Changes to a minibinder against a DUF2255 family protein

The target is a DUF2255 family protein from Actinomycetes.

Target sequence: MTTQWSAADLRLVSAAAELEIAVRRPDGSLRRWVPIWVVCAGEQVYVRTWHRRDTGWFGQAVHAQRARIRVPGMEADITIEDIADTSAQVTADVTQAYRTKYGRGGADSMVNATAVATTLRLSPE

Starting binder: SYVEEMKAKFLEEVAGKPPKEAIEVVKDMKERLQAAYEAAAEAGGSEDESDDFERLGHFLQRLLWEYYEKLQQ

Structure prediction before any mutation:
Amino acid sequence: MTTQWSAADLRLVSAAAELEIAVRRPDGSLRRWVPIWVVCAGEQVYVRTWHRRDTGWFGQAVHAQRARIRVPGMEADITIEDIADTSAQVTADVTQAYRTKYGRGGADSMVNATAVATTLRLSPE
Amino acid sequence: SYVEEMKAKFLEEVAGKPPKEAIEVVKDMKERLQAAYEAAAEAGGSEDESDDFERLGHFLQRLLWEYYEKLQQ
Repeated sequence: MTTQWSAADLRLVSAAAELEIAVRRPDGSLRRWVPIWVVCAGEQVYVRTWHRRDTGWFGQAVHAQRARIRVPGMEADITIEDIADTSAQVTADVTQAYRTKYGRGGADSMVNATAVATTLRLSPE
Repeated sequence: SYVEEMKAKFLEEVAGKPPKEAIEVVKDMKERLQAAYEAAAEAGGSEDESDDFERLGHFLQRLLWEYYEKLQQ
């Protein structure tokens, strides 16, 4: 079940330098919390990986499609949609959001060809 | 812990360097870390080991971001 983020939650996510994600196991328990970068674009929340689609938290997230996230002031159960690079507009908006939030140099690993293919949209359960 | 030991070693490598030089050192650290992560995954690395690499990669991302911010000041 997918819902929309509140404006208050979007502000908290936008203000946070990082988000922690804990992907769910098949039995519903949480895996370990992993700190990652996060951006907001078009009233949606997006994340990418600096590494590879098939390993670590990202591989687990794509498989499980369910996680818990937290930033200062907010913690939520979420569903995960793998956007990959299927929408040029979403990809461009998310890339620009990373560059705006983390600077062009800081965002380099989040905006290369490999990273853009790792775009996930997070929605409140 | 391994993650805290490696963070300390990374910080030692950049200690005292001006931001431009530190940026290049951190980029090299990221390449070395990525290669180690790929090797560990090939060898059938554990979930805990994968989490350690993810935490270290994130740390280097933040370190790089911080040095770029210093260049802009």

Every structure here, and every gain, loss or lack of effect, is computed rather than measured.

Step 1. With Lys30 to Glu and Gln61 to Glu, the binder's predicted interaction with the target suffers. On helix 2, position 30 loses its hydrogen bond to target Ser109. On helix 3, Glu61 picks one up and stays against target Trp37 and Trp50. Charge beside these rings may be costly, though neither change is tested alone. The starting binder remains the template.

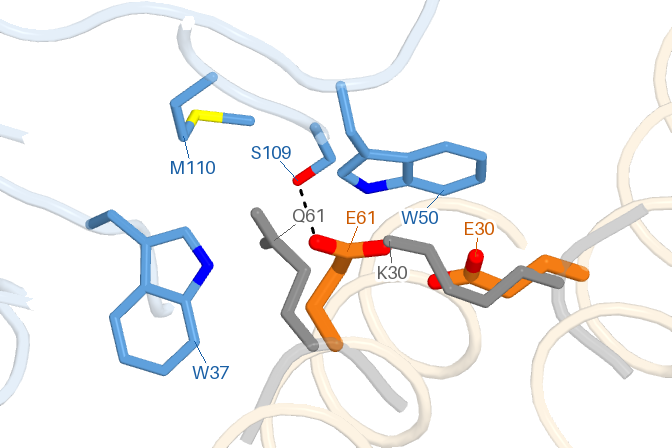
Lys30 to Glu and Gln61 to Glu near target Trp37, Trp50 and Ser109, with old side chains gray, new ones orange and target residues blue. Here and below, any dashes link polar atoms that lie close in one sampled model; only those that persist from model to model count as bonds in the text.

Step 2. With His58 to Met and Leu64 to Tyr, both on helix 3, the binder is predicted to bind far less avidly. Met58 still lies against target Pro35, Ile36 and Trp37, but lacks histidine's hydrogen bonds to Glu18 and the Pro35 backbone. That loss may outweigh Tyr64's new packing against target Gly105 and Gly106. Both changes are dropped.

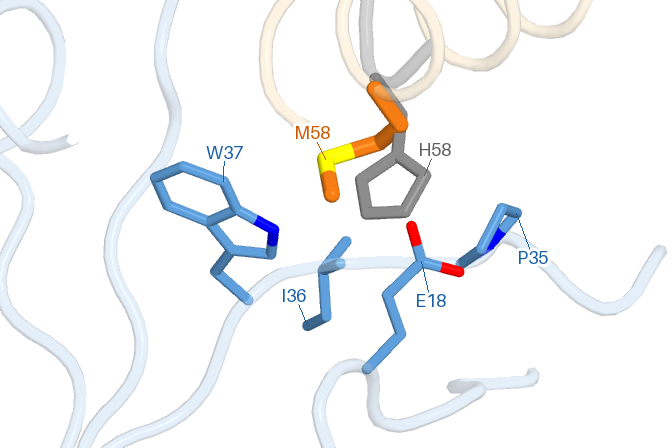
His58 to Met beside target Glu18, Pro35, Ile36 and Trp37.

Step 3. Assuming the binder acquires Glu47 to Thr, the modelled complex is less stable. Glu47, on helix 3, forms salt bridges with target Arg25 and Arg31, while threonine finds no lasting partner. Giving up those contacts without replacements probably explains the decline. The template stands.

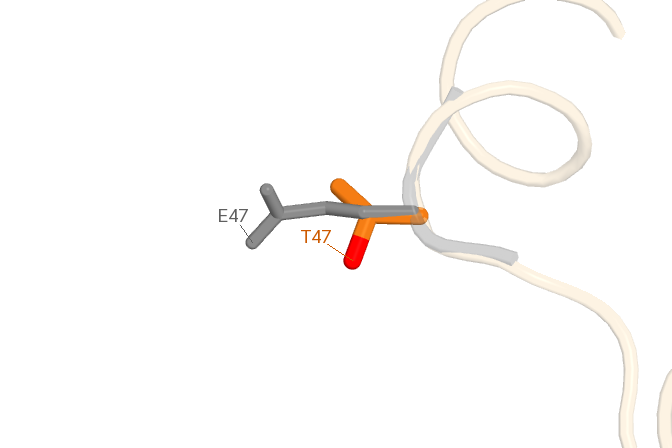
Glu47 to Thr, with the old binder overlaid on the new pose and no target residue near enough to draw.

Step 4. The computed interaction is essentially unaffected by Glu54 to Asp with Gly57 to Leu. The shorter acid trades a hydrogen bond to target Trp50 for one to the target's Trp57 backbone, and the leucine reaches target Trp50 and His51. Losses at binder Lys30 and Tyr37 may offset the added packing. Neither change is kept.

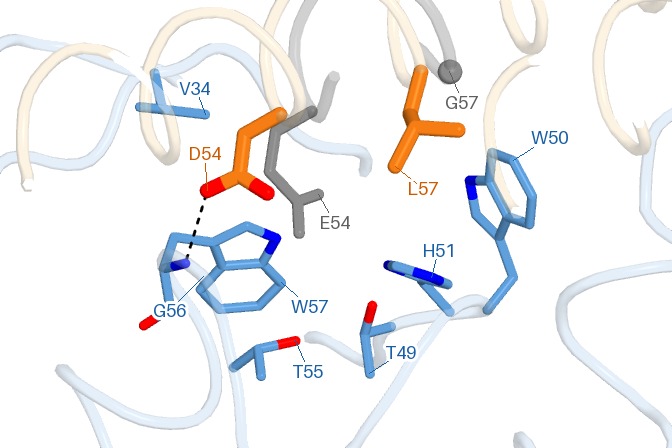
Glu54 to Asp and Gly57 to Leu among target Val34, Trp50, His51 and Trp57.

Step 5. With Glu54 to Lys, predicted binding is far weaker, and the binder cannot be placed reliably. The template's glutamate hydrogen-bonds to target Trp50 and rests against Gly56 and Trp57, a site that seems poorly suited to a long, positive side chain. Glu54 stays.

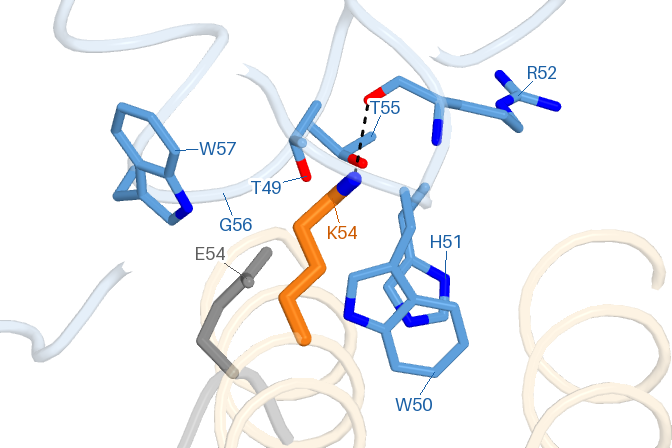
Glu54 to Lys with target Thr49, Trp50, Gly56 and Trp57.

Step 6. Given Ala41 to His and Gln61 to Phe, the complex is expected to be far less stable. His41 meets target Thr55, and Phe61 adds target Ser109 and Met110 to glutamine's contacts. Binder Arg62 loses its salt bridge to target Glu18, but the contacts do not clearly explain so large a drop. The template is unchanged.

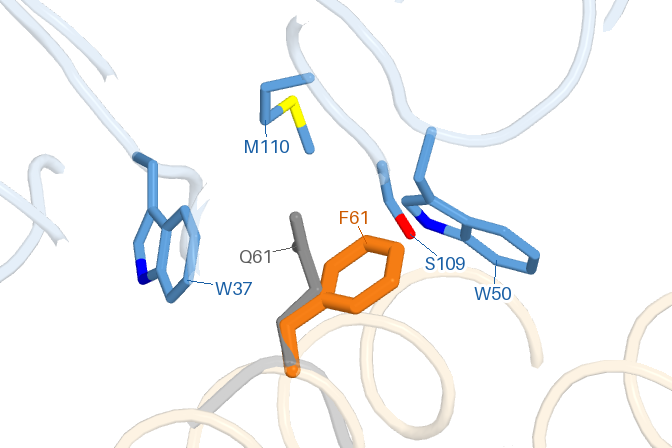
Gln61 to Phe among target Trp37, Trp50, Ser109 and Met110.

Step 7. In the variant with Glu38 to Lys and Gln61 to Val, the predicted interaction suffers greatly. Reversing the charge at 38 removes a salt bridge and puts lysine near the target's positive Arg52. Val61 keeps contact with target Trp37 and Trp50 but has no polar tip. Either change could be responsible, and both are discarded.

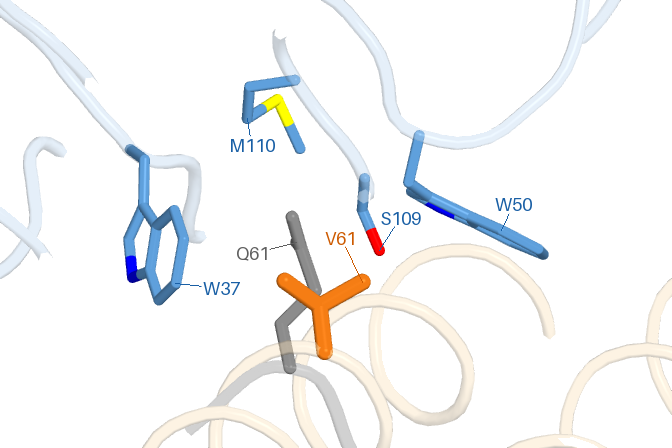
Gln61 to Val beside target Trp37, Trp50, Ser109 and Met110.

Step 8. With Tyr37 to Phe and Arg62 to Leu, the binder is expected to hold the target less tightly. Without its hydroxyl, residue 37 loses a hydrogen bond to the target's Gly56 backbone and shifts from Trp50 and Thr55 toward Arg52. Leu62 touches target Glu18 but cannot form arginine's salt bridge. Both polar losses may contribute, and the template stands.

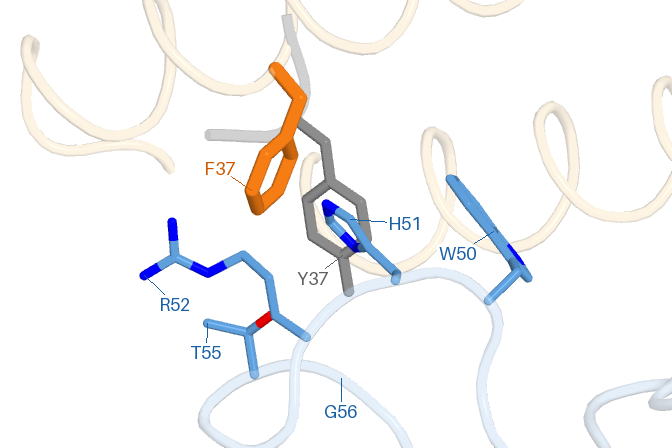
Tyr37 to Phe near target Trp50, His51, Arg52, Thr55 and Gly56.

Step 9. Assuming the binder acquires Lys30 to Phe and Gln34 to Lys, the modelled complex is more stable. Phe30 replaces a hydrogen bond to target Ser109 with packing against Ser109 and Trp50, while residue 34 moves from target His51 to Trp50. Covering that indole with a ring and lysine's hydrocarbon stem plausibly helps, although the two contributions cannot be separated. This variant becomes the template.

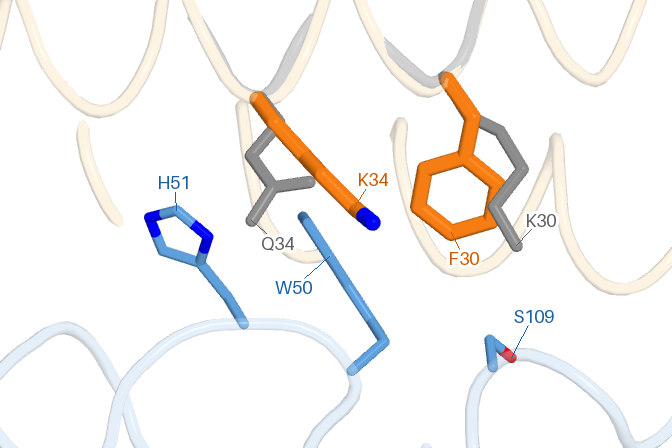
Lys30 to Phe and Gln34 to Lys with target Trp50, His51 and Ser109.

Step 10. For the Leu64 to Val variant, the predicted interaction is about the same. Leucine only grazes target Gly105, and valine only grazes Gly106, so little seems at stake. Leu64 is retained.

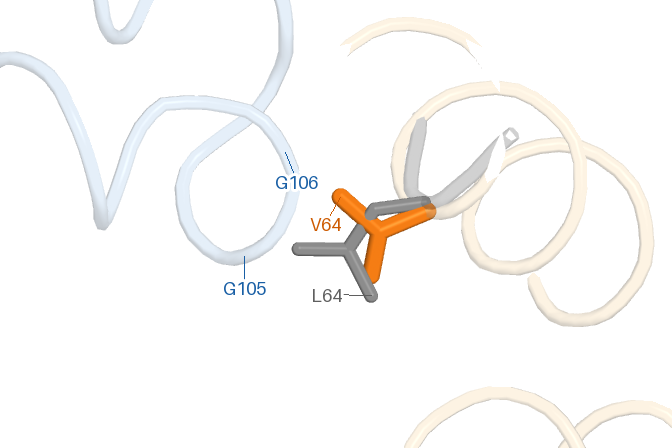
Leu64 to Val near target Gly105 and Gly106.

Step 11. With Lys34 to Leu and Gln61 to Val, computed binding is far weaker, and no dependable pose emerges. In the template, Lys34 covers target Trp50, while Gln61 touches target Trp37 and Trp50 and hydrogen-bonds to Ser109. Valine cannot make that bond and favors helices less, but the cause remains uncertain. Neither change carries forward.

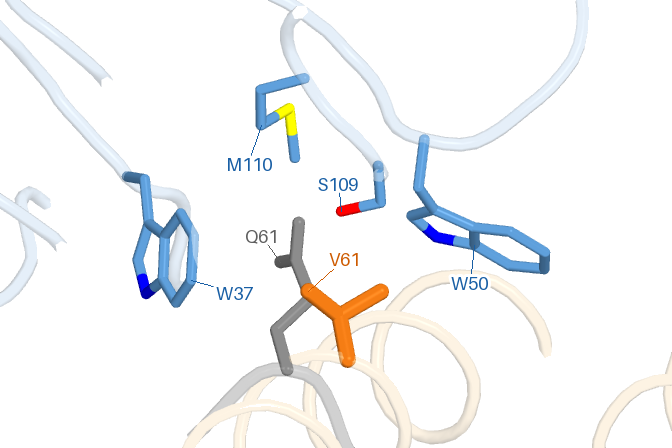
Gln61 to Val with target Trp37, Trp50, Ser109 and Met110.

Step 12. Given Glu54 to Arg and Gln61 to Arg, the predicted complex is far less stable, and its arrangement is unresolved. Both original residues sit against target tryptophans, where bulky cations may fit badly. The result echoes lysine at 54, though Arg61 may share the blame. The template stands.

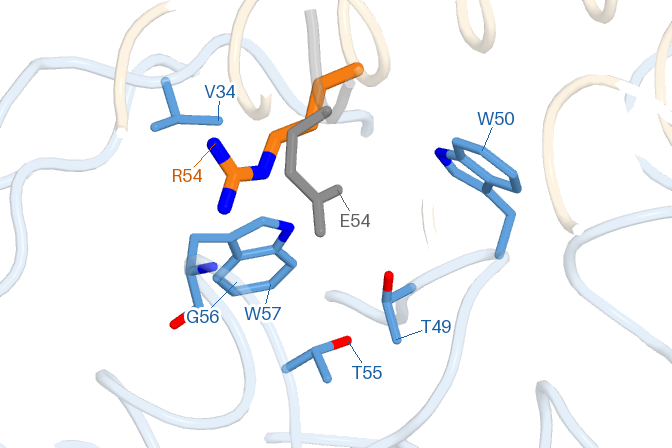
Glu54 to Arg among target Val34, Thr49, Trp50 and Trp57.

Step 13. In the Glu47 to Asp variant, the modelled interaction benefits. The shorter acid gives up the salt bridge to target Arg31 and instead hydrogen-bonds to the target's Gln60 and Gly56 backbone. Binder Leu33, Lys34 and Tyr37 also gain contacts with target Trp50, His51 and Arg52 respectively, suggesting that helix 2 seats more closely. Asp47 joins the template.

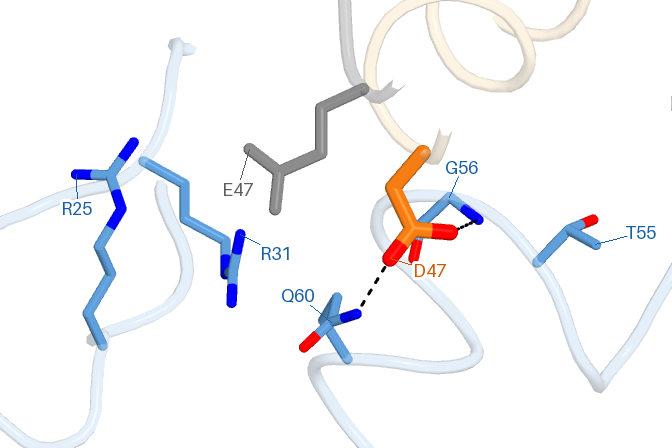
Glu47 to Asp with target Arg25, Arg31, Gly56 and Gln60.

Step 14. With Tyr37 to Met and Gln72 to Asn, the binder is predicted to bind far less avidly. Methionine keeps target Trp50 and His51 but loses Arg52 and the hydrogen bond to Thr55, and binder Asp47 lets go of target Gly56. Asn72 merely brushes target Arg104, so the missing tyrosine is the likelier cause, though unproven. Both changes are dropped.

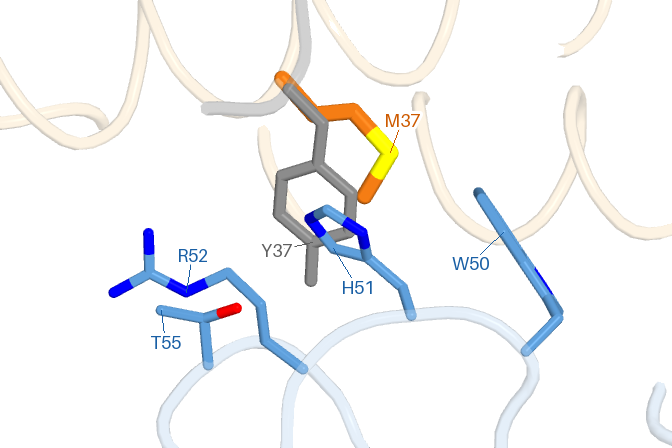
Tyr37 to Met beside target Trp50, His51, Arg52 and Thr55.

Step 15. Assuming the binder acquires Asp51 to Ala and Glu54 to Gln, the computed complex is about as stable as before. Position 51 loses its hydrogen bond to the target's Trp57 backbone and meets Arg32 instead. Gln54 keeps a hydrogen bond to target Trp57, exchanging those to Thr49 and Trp50 for one to the Pro35 backbone. Hydrogen bonding may therefore matter more at 54 than negative charge. The template is unchanged.

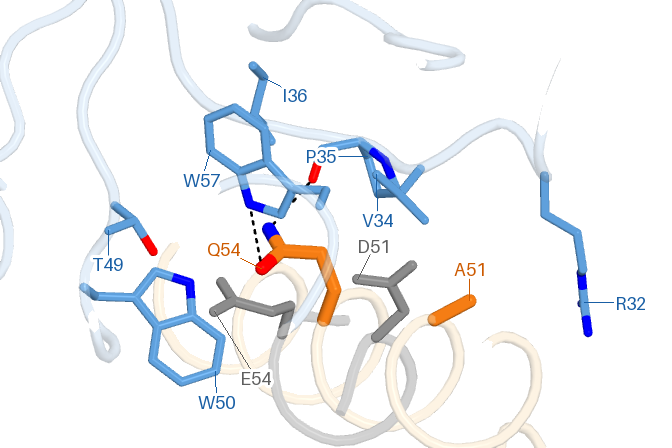
Asp51 to Ala and Glu54 to Gln near target Arg32, Pro35, Trp50 and Trp57.

Step 16. In the variant with Arg62 to His and Gln72 to Asn, the predicted interaction is largely unaffected. His62 hydrogen-bonds to target Glu18 and Trp37, perhaps making up for the lost Glu18 salt bridge. Residue 72 has no lasting contact either way. Neither change is adopted.

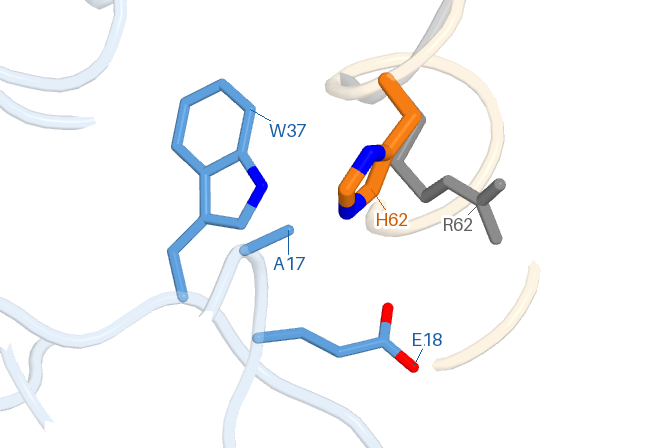
Arg62 to His with target Ala17, Glu18 and Trp37.

Step 17. With Trp65 to Ala, the binder is expected to bind much as before. Alanine still touches target Trp37 but loses Ala17 and Tyr102, and binder Arg62 loses its salt bridge. The contacts do not explain why this costs so little. Trp65 stays.

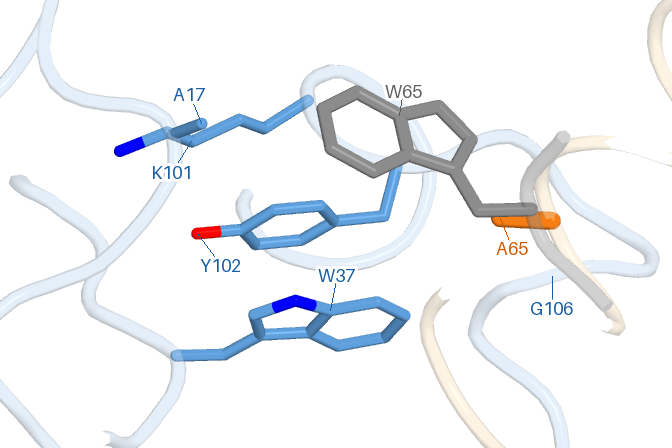
Trp65 to Ala near target Ala17, Trp37 and Tyr102.

Step 18. Given Glu42 to Asp, the modelled complex is about equally stable. Neither acid engages the target steadily from this spot on helix 2, which probably accounts for the indifference. The template keeps Glu42.

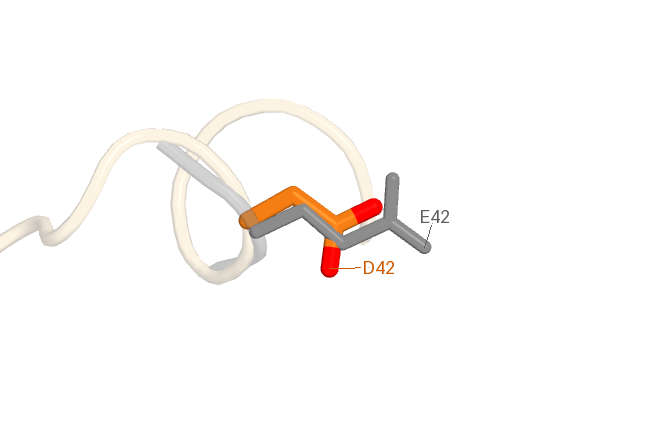
Glu42 to Asp, with no target residue close enough to show.

Step 19. With Glu38 to Thr and Arg55 to Lys, the computed interaction hardly shifts. Thr38 keeps a hydrogen bond to target His51 but loses the Arg52 salt bridge. Lys55 swaps a hydrogen bond to the target's Trp33 backbone for packing against Val34 and Pro35, and remains near the like charge of Arg32. Gains and losses may cancel, and neither change is kept.

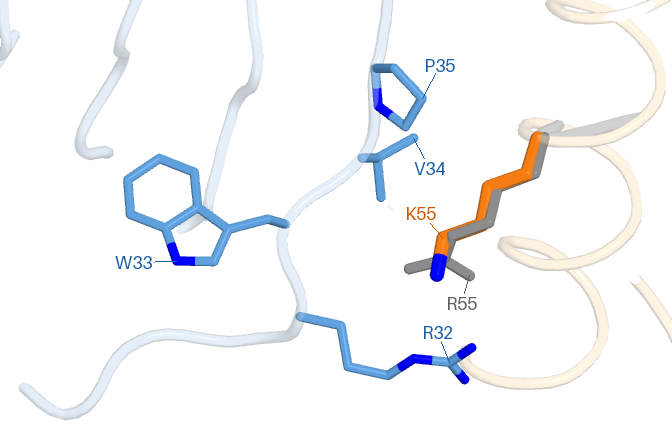
Arg55 to Lys beside target Arg32, Trp33, Val34 and Pro35.

The best design is the template from step 13, which carries Lys30 to Phe, Gln34 to Lys and Glu47 to Asp and is predicted to bind better than the start.

Final binder: SYVEEMKAKFLEEVAGKPPKEAIEVVKDMFERLKAAYEAAAEAGGSDDESDDFERLGHFLQRLLWEYYEKLQQ

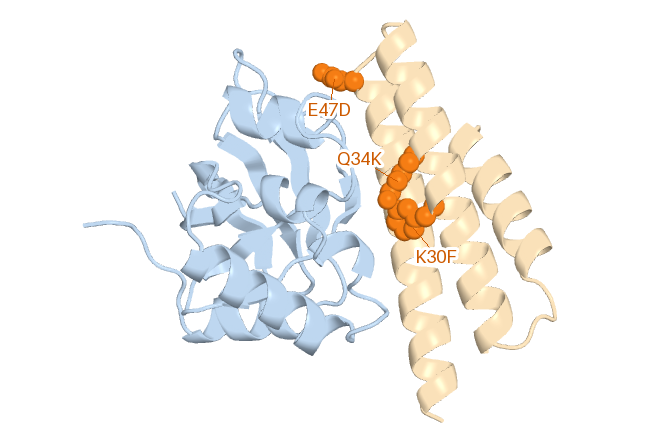
The whole final complex, with the target pale blue, the binder pale orange and side chains that differ from the start as orange spheres.

On helix 2, the predictions favor covering target Trp50, here with Phe30 and Lys34 together. They also favor tyrosine at 37, whose ring and hydroxyl engage target Trp50, His51, Arg52 and Thr55. On helix 3, they prefer aspartate at 47, facing target Gly56 and Gln60, and an acid or amide at 54 to hydrogen-bond near target Trp57. Binder His58, bonded to target Glu18, and Gln61, between target Trp37 and Ser109, appear worth keeping, although the evidence for positions 37, 58 and 61 comes only from paired changes.

The clearest things to avoid in the binder are a positive side chain at 54 and threonine at 47, and lysine at 38 is suspect. Positions 42 and 65 tolerate the replacements tried, as does 64 with valine and, within pairs, 51, 55 and 62 with alanine, lysine and histidine respectively. Overall, the predictions favor packing around target Trp50 with the nearby hydrogen bonds well supplied, and they do not reliably reward extra bulk.